# Side-chain swaps in a minibinder against a phage tail protein

Target, a phage tail protein (possibly a single domain of it): MHLSIDSLKEAGAFTGAPIEKEITWKQGDKELTATVYVRPLSYSTAVSDLLAMNGKVDGVAGRIAASIVDEEGKPVFTPADITGEADPGRGALDGNLTIALLTVIAEVNNLGKTTSSAN

Starting minibinder: SNSYLEFFEFFFPSPSEALRFVRRQLDDKERRLSPDEVDDRATLARLRAQMAKVDINDEDELEEFFKRFMRFMKRLMRKQ

This is the structural model for those sequences.
């Protein structure tokens, strides 16, 4: 085959296609629902972990930013959006929404196993 | 099974990092709870006390603490 993005895509050389999920969280008295697209564990998650180890990015914010994308695969959040550093007047991402996002990321990555803690 | 511990190990490189995240969430909820939400404030206070005593080398204690934390957060998330 001729090496290209299209030929590699057809050959299944790429991993981490986003998975569509619905999330629900409460904000005040309202129950909010949104559609999110989640990338499974991949290269981007590994890069985020390295940045966190070097003090460049908060580990949780980095994982959310790397995992949550829009319909076109584009990140919805920066790590600074999540920590509140992007706009101190706006503050950090809502705690209920943060928990909902972590939950759906864990769901997509099949968390629930009790076997190994190695990774 | 240690499903709650596994959840936090997925996102955090160590129990200490996970507990710092938990502390930030509890601090945020404390600022947002009204004085009239007595039961929720009492639960929050108990979680802080448990966090201060948890042995980070004891997986059963960590599992029980993270379970209680997540149940508290999910209850607040779904409150009317």
């Amino acid at each position: 085959m001729h090496l290209s993005i299209d030929s590699l895509k057809e050959a299944g050389a790429f991993t981490g296609a986003p998975i569509e999920k619905e999330i629900t969280w409460k904000q005040g008295d309202k129950e909010l629902t949104a559609t999110v697209y989640v990338r499974p564990l991949s290269y981007s998650t590994a890069v985020s972990d390295l940045l966190a180890m070097n003090g460049k990015v908060d580990g949780v914010a980095g994982r959310i930013a790397a995992s949550i994308v829009d319909e076109e695969g584009k990140p919805v959040f920066t790590p600074a959006d999540i920590t509140g550093e992007a706009d101190p007047g706006r503050g950090a991402l809502d705690g209920n929404l943060t928990i909902a996002l972590l939950t759906v990321i864990a769901e997509v990555n099949n968390l629930g196993k009790t076997t190994s803690s190695a990774n | 099974s240690n499903s709650y511990l596994e959840f936090f190990e997925f996102f955090f490189p160590s129990p200490s990092e996970a507990l710092r995240f938990v502390r930030r969430q509890l601090d945020d909820k404390e600022r947002r709870l009204s004085p009239d939400e007595v039961d929720d404030r009492a639960t929050l206070a108990r979680l802080r006390a448990q966090m201060a005593k948890v042995d980070i080398n004891d997986e059963d204690e960590l599992e029980e603490f993270f379970k209680r934390f997540m149940r508290f957060m999910k209850r607040l998330m779904r409150k009317q």

All structures and outcomes described here are computed predictions, with no binding measurements behind them.

1. M73I+K79R was predicted to be harmless, finishing about level with the starting design, which remained the reference. On the binder's helix 4, isoleucine at 73 rested against target I99 as methionine had, suggesting that either hydrophobic shape could serve. Binder loop position 79 stayed positively charged and only grazed target K26. The pose shifted, and binder Y4 gained contact with target T114.

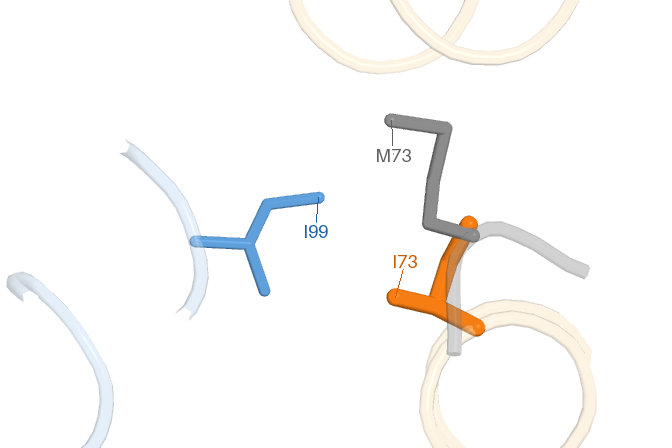
M73I beside target I99, with the old side chain in gray, the new one in orange and the target in blue. Here and below, any dashes link polar atoms that lie close in one sampled model; the description keeps to bonds found in a majority of the models.

2. E9H+M70Y+R78E came out behind in the prediction, and the binder could not be placed reliably on the target. Binder M70, on helix 4, had lain against target I99, whereas E9 had no steady contact and R78 only brushed target K26 and E31. A rigid, bulky ring at 70 may have fitted poorly, though that swap was not tested alone.

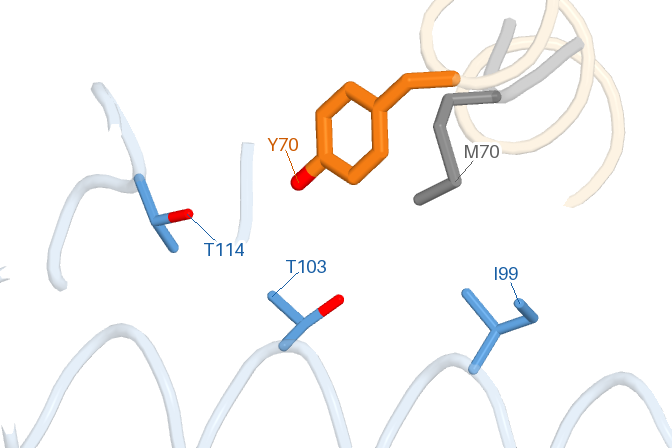
M70Y with target I99, T103 and T114.

3. E6A+M77A was predicted to be harmful and left the binding mode uncertain. Binder loop residue E6 had leaned on target L111. Binder M77, on helix 4, had packed against target W25 and N96 and made a backbone-to-backbone hydrogen bond with target K26. Alanine can still form that bond, so lost side-chain packing at one or both sites was the likelier cause.

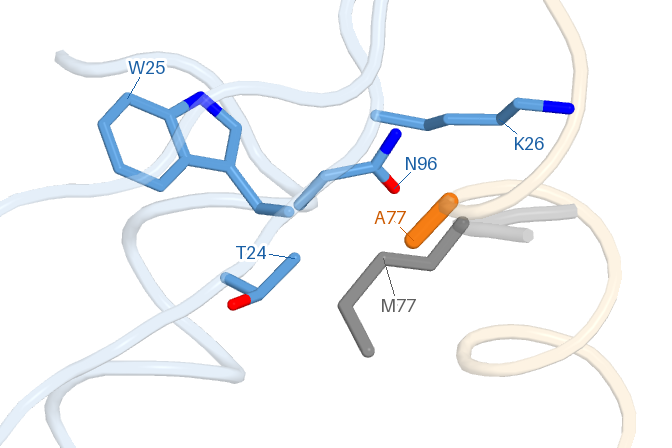
M77A, overlaid on the reference pose, with target T24, W25, K26 and N96.

4. With F11I+M73L, the candidate came out behind in the prediction and had no dependable pose. Binder F11, on helix 1, had sat against target R63, L102 and I105, and binder M73 against target I99. Since position 73 had already accepted isoleucine, suspicion fell more on 11, where a smaller, branched side chain may not have covered the same surface as the ring.

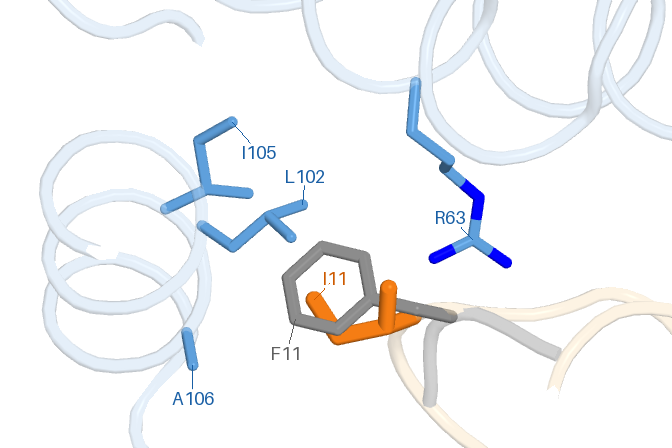
F11I among target R63, L102, I105 and A106.

5. The pair F10Y+Q25M was predicted to be harmful, with no clear placement on the target. Binder F10, on helix 1, had contacted target L41, N109 and L111 while its backbone hydrogen-bonded to target R63. Binder Q25, on helix 2, had only skimmed target G95. Burying tyrosine's hydroxyl without a partner could have been costly, but the two swaps were not separated.

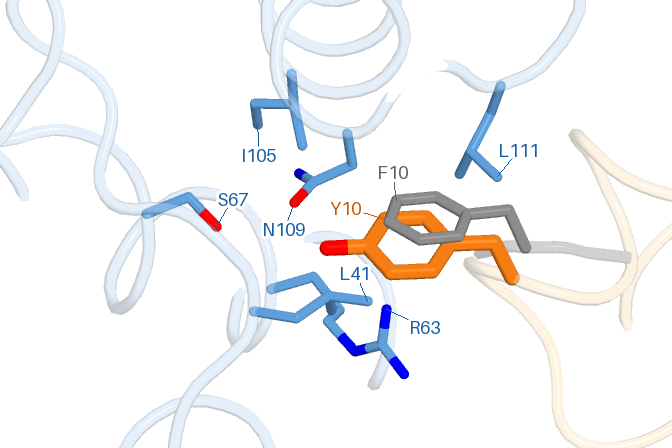
F10Y with target L41, R63, I105, N109 and L111.

6. E9M+F11Y fell behind the reference in the prediction, and its pose was unresolved. Both swaps lay on binder helix 1, where E9 had made no lasting contact and F11 had met target R63, L102 and I105. That largely nonpolar patch plausibly suited a plain phenyl ring better than one tipped with a hydroxyl.

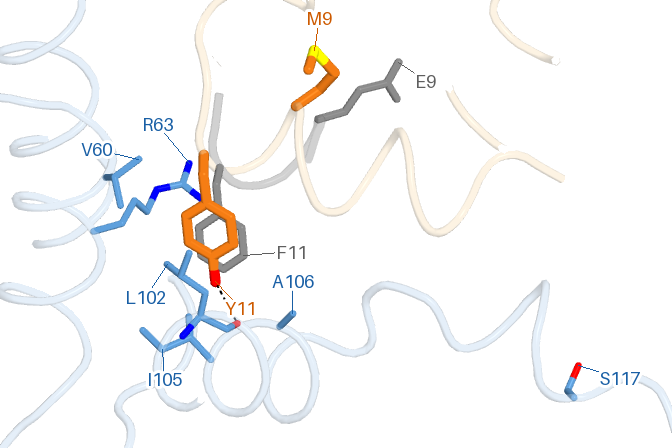
F11Y+E9M with target V60, R63, L102, I105 and A106.

7. V22S+K74L came out far ahead in the prediction and became the reference. Binder position 22, on helix 2, had no steady target contact before or after. On helix 4, K74 had also had none, but leucine there packed against target T115. The pose shifted, and binder Y4 settled against target T114 and hydrogen-bonded to its backbone. Replacing a charge with a nonpolar side chain probably extended the binding face of helix 4, although S22 may have contributed indirectly.

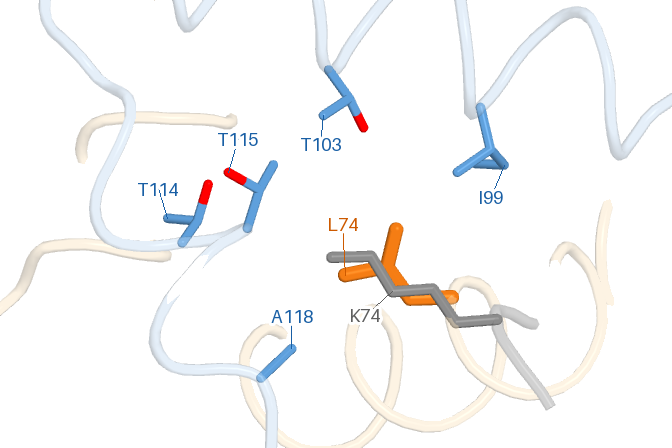
K74L with target I99, T103, T114, T115 and A118.

8. M77Y+K79F was predicted to be very harmful, and no trustworthy pose emerged. In the reference, binder M77 nestled among target W25, N96, I99 and A100 and kept its backbone bond to target K26, which binder K79 hardly reached. A flexible methionine can adapt to such a recess in ways a tyrosine ring cannot, making 77 the more likely source of the loss.

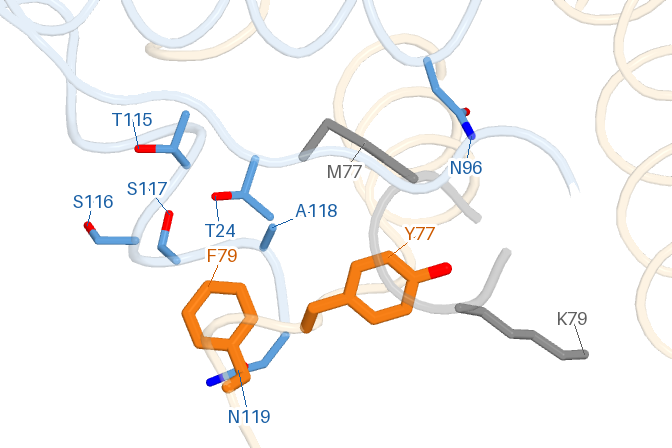
M77Y+K79F, overlaid on the reference pose, with target T24, N96 and T115 to N119.

9. In the prediction, S3E+F11Y+Q80H came out behind. Binder Y11 still met target R63 and L102 and hydrogen-bonded to the L102 backbone, but no longer packed against target I105. Near the binder's ends, position 3 stayed marginal and H80 loosened the contact Q80 had made with target K26. Binder Y4 also lost its bond to the target T114 backbone. The new hydrogen bond apparently did not repay these losses.

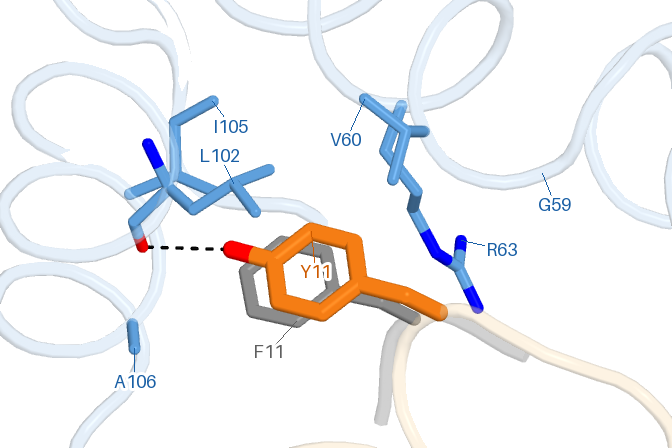
F11Y with target G59, V60, R63, L102, I105 and A106.

10. Y4W+F7H was predicted to be harmful. In the binder's N-terminal loop, Y4 had hydrogen-bonded to target T114 and S117, and F7 had covered target L102, A106 and T114. Neither replacement held a steady contact, and binder F11 lost target R63. Binder P13 reached target D49 and G59, and binder E17 bonded to the G59 backbone, but this seemingly did not offset the loop's release. Polar histidine was probably a poor match for the leucine and alanine surface.

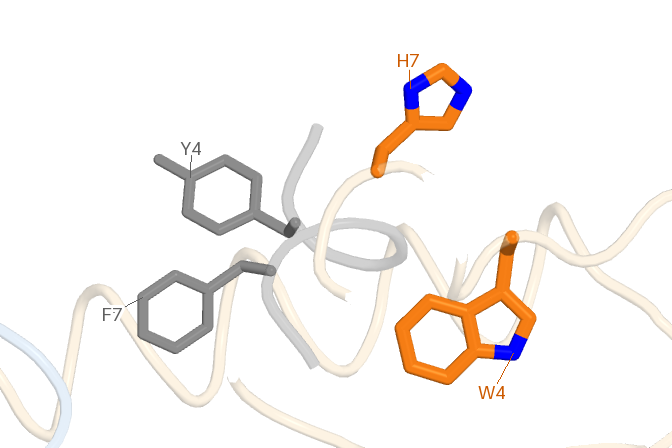
F7H+Y4W, with the reference binder overlaid on the new pose and no target residue near enough to draw.

11. F21G+R78W came out far behind in the prediction, with no reliable docking. Binder F21, on helix 2, had spanned target V60, T98, I99 and L102, while binder R78 only grazed target K26. Glycine removed the entire side chain from that hydrophobic patch and also tends to weaken helices, so it was the more plausible cause.

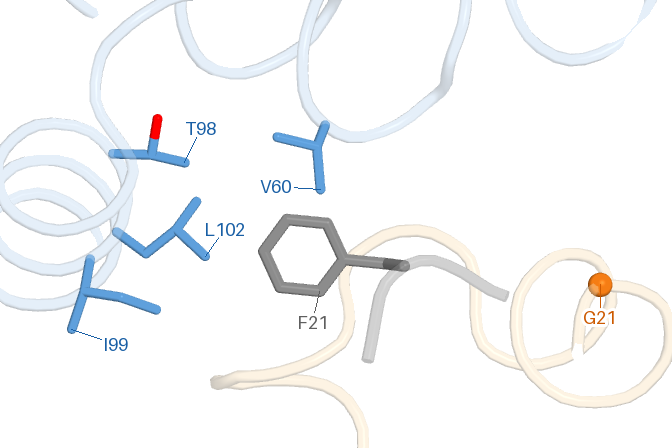
F21G, overlaid on the reference pose, with target V60, T98, I99 and L102.

12. Together, F11Y+F21L were predicted to be severely harmful, leaving the pose undetermined. Both binder phenylalanines had touched target L102. Earlier candidates carrying F11Y had lost less ground, which hinted that leucine at 21, though hydrophobic, could not replace the ring's broad face. The differing companion swaps kept this from being a clean comparison.

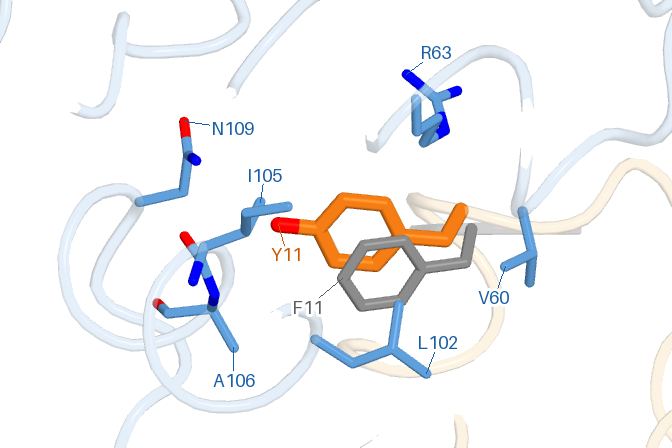
F11Y, overlaid on the reference pose, with target V60, R63, L102 and I105.

13. Y4F+R46E+L74K came out behind in the prediction. Lacking the hydroxyl, binder F4 lay against target G112, and the hydrogen bonds to target T114 and S117 were gone. Lysine restored at 74 gave up target T115 and only brushed target I99 and T103, while binder F7 moved from target L102 to L111. Position 46, on binder helix 3, stayed out of contact. The result fitted a preference for leucine at 74 without isolating it.

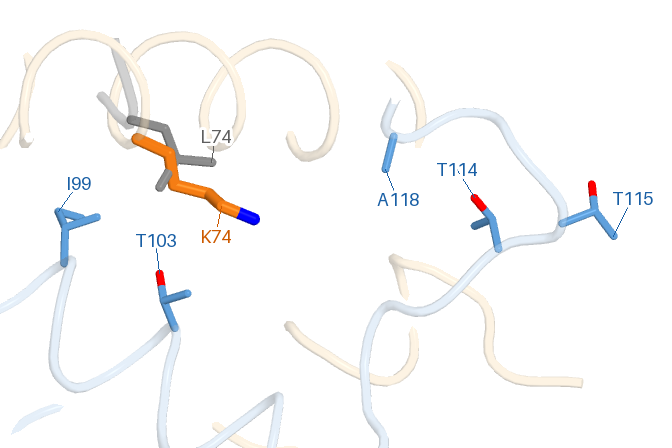
L74K with target I99, T103, T114, T115 and A118.

14. The combination Q25W+L74F+L76M was predicted to be very harmful and gave no credible pose. Binder L74 had rested on target T115, while binder Q25 and L76 had lightly touched target G95 and N96, respectively. Large rings at 25 or 74 may have crowded the interface, so added hydrophobic bulk alone did not appear to be enough.

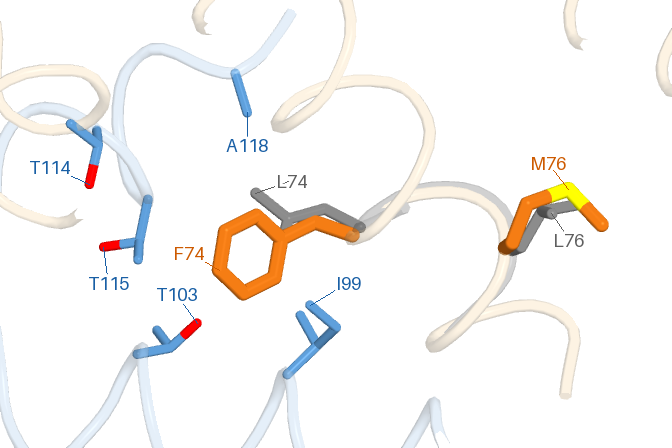
L74F+L76M, overlaid on the reference pose, with target I99, T103, T114 and T115.

15. F21S+K29Y left the candidate far behind in the prediction, without a settled position on the target. On binder helix 2, the swaps removed both the ring covering target V60, T98, I99 and L102 and the lysine that hydrogen-bonded to target N96. Small, polar serine probably left that patch unfilled, consistent with the large losses accompanying glycine and leucine at 21.

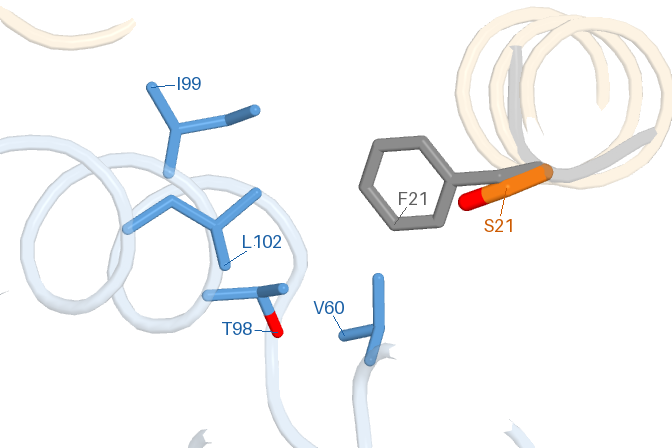
F21S, overlaid on the reference pose, with target V60, T98, I99 and L102.

16. K29T+M73V was predicted to be harmless but brought no gain, so the reference stood. Binder T29 dropped the hydrogen bond to target N96, while V73 still met target I99, now joined by binder Q25. Binder Y4 lost its bond to target T114, and binder F7 its contact with target L102. The K29 bond thus looked dispensable, and 73 again accepted another aliphatic side chain.

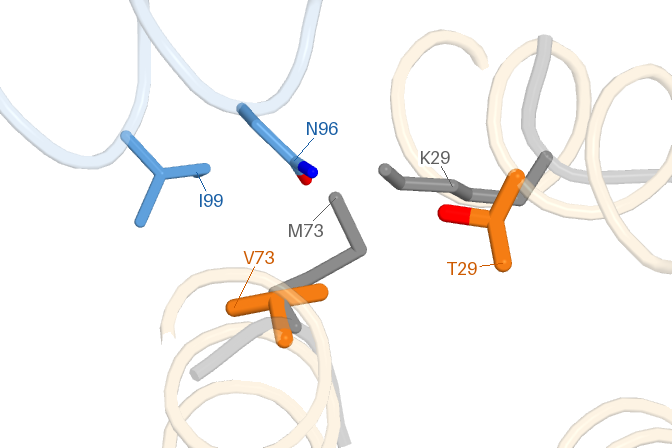
M73V+K29T with target N96 and I99.

17. N2H+D28E was predicted to be helpful, and both swaps were carried into the reference. Binder position 2 remained out of contact. On helix 2, D28 had scarcely reached target G95, whereas the longer glutamate hydrogen-bonded to its backbone. This put a like charge near target D94, but binder R32 gained a salt bridge to D94 that may have offset the repulsion. The gain came despite binder Y4 losing its bond to target T114.

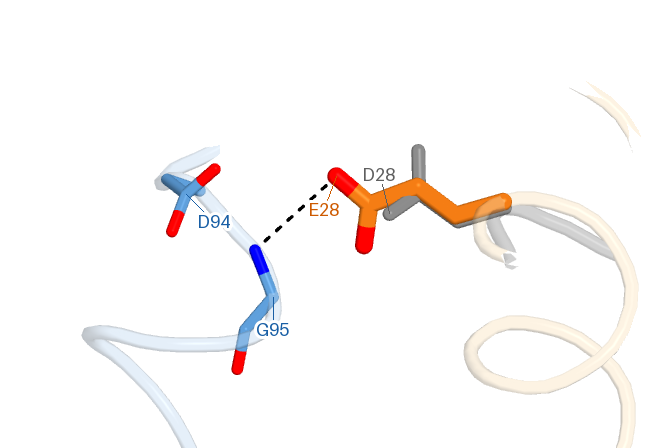
D28E with target D94 and G95.

18. S14F+Q25Y came out far behind in the prediction, and its placement was uncertain. Binder loop residue S14 had made no steady contact, and binder Q25 had just touched target G95. As with tryptophan in candidate 14, a ring at 25 may have lacked room against the target backbone, though the old contacts alone did not explain the loss.

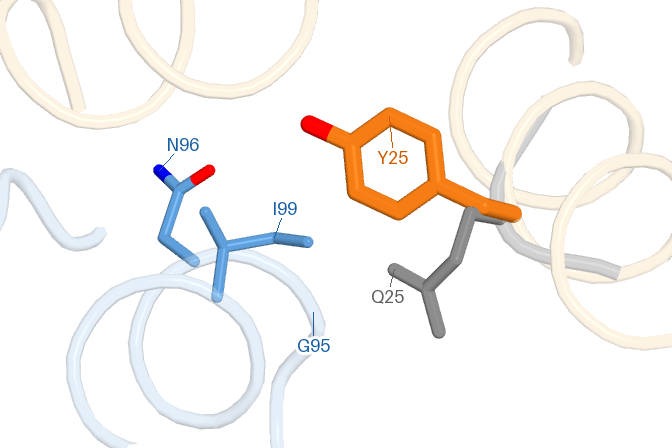
Q25Y, overlaid on the reference pose, with target G95, N96 and I99.

19. With S14F+E17S+K79G, the candidate came out ahead in the prediction and became the reference. Two binder positions without steady contacts now engaged. F14 packed against target D49, A52, G59 and R63, and S17, on helix 2, hydrogen-bonded to target D58 and the backbones of target G59 and V60. A small, neutral hydroxyl probably approached that acidic site more easily than glutamate could. As the pose shifted, binder R20 formed a salt bridge with target D58 and binder R24 met target T83, while binder G79 stayed marginal. The accommodation of F14 here pointed to Q25Y as the likelier problem in candidate 18.

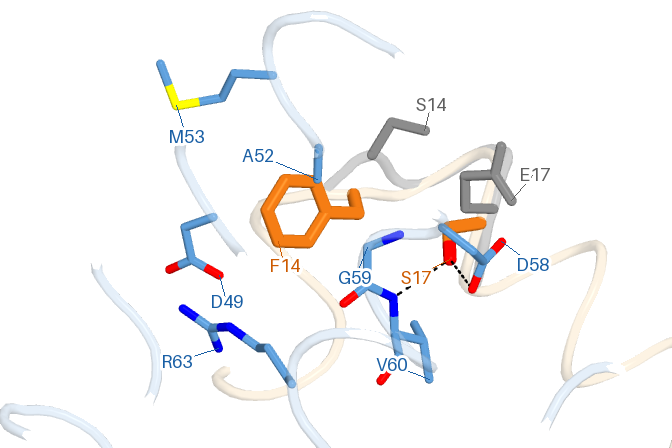
S14F+E17S, with the previous binder overlaid on the new pose, beside target D49, A52, D58, G59, V60 and R63.

Candidate 19 was the best overall and came out far ahead of the starting design in the prediction, with a confidently modelled interface. It carried N2H+S14F+E17S+V22S+D28E+K74L+K79G.

Final sequence: SHSYLEFFEFFFPFPSSALRFSRRQLDEKERRLSPDEVDDRATLARLRAQMAKVDINDEDELEEFFKRFMRFMLRLMRGQ

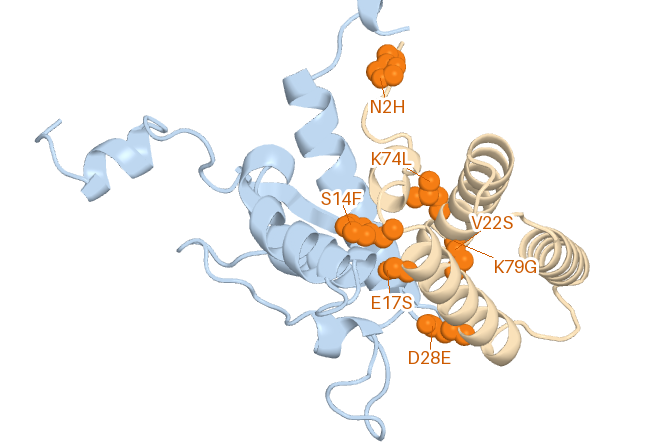
The whole final complex, with the target in pale blue, the binder in pale orange and side chains that differ from the start as orange spheres.

The predictions favored a binder that covered the target's hydrophobic surface around V60, I99, L102 and I105 with phenylalanines. In the final pose, binder F21 spanned target V60, T98, I99 and L102, and binder F7 covered target L102, T103 and A106. Binder F10 lay against target L41, R63, L102 and I105, while F11 had moved to target V60. On helix 4, aliphatic side chains were favored: binder M70, M73, L74 and M77 converged on target I99, with M77 also reaching target W25 and bonding to the K26 backbone. Of these, position 73 tolerated isoleucine or valine.

Around that core, the favored designs added a ring at binder 14 beside target A52 and G59, a small hydrogen-bonding residue at binder 17, and a glutamate at binder 28 long enough to reach the target G95 backbone. Binder R20 and R32 paired with target D58 and D94, respectively.

The predictions disfavored candidates that shrank binder F21, made F7, F10 or F11 more polar, took the ring from F11, truncated M77, or put aromatic rings at binder 25, 70, 74 or 77. Because every candidate combined swaps, these preferences for individual positions remained inferences.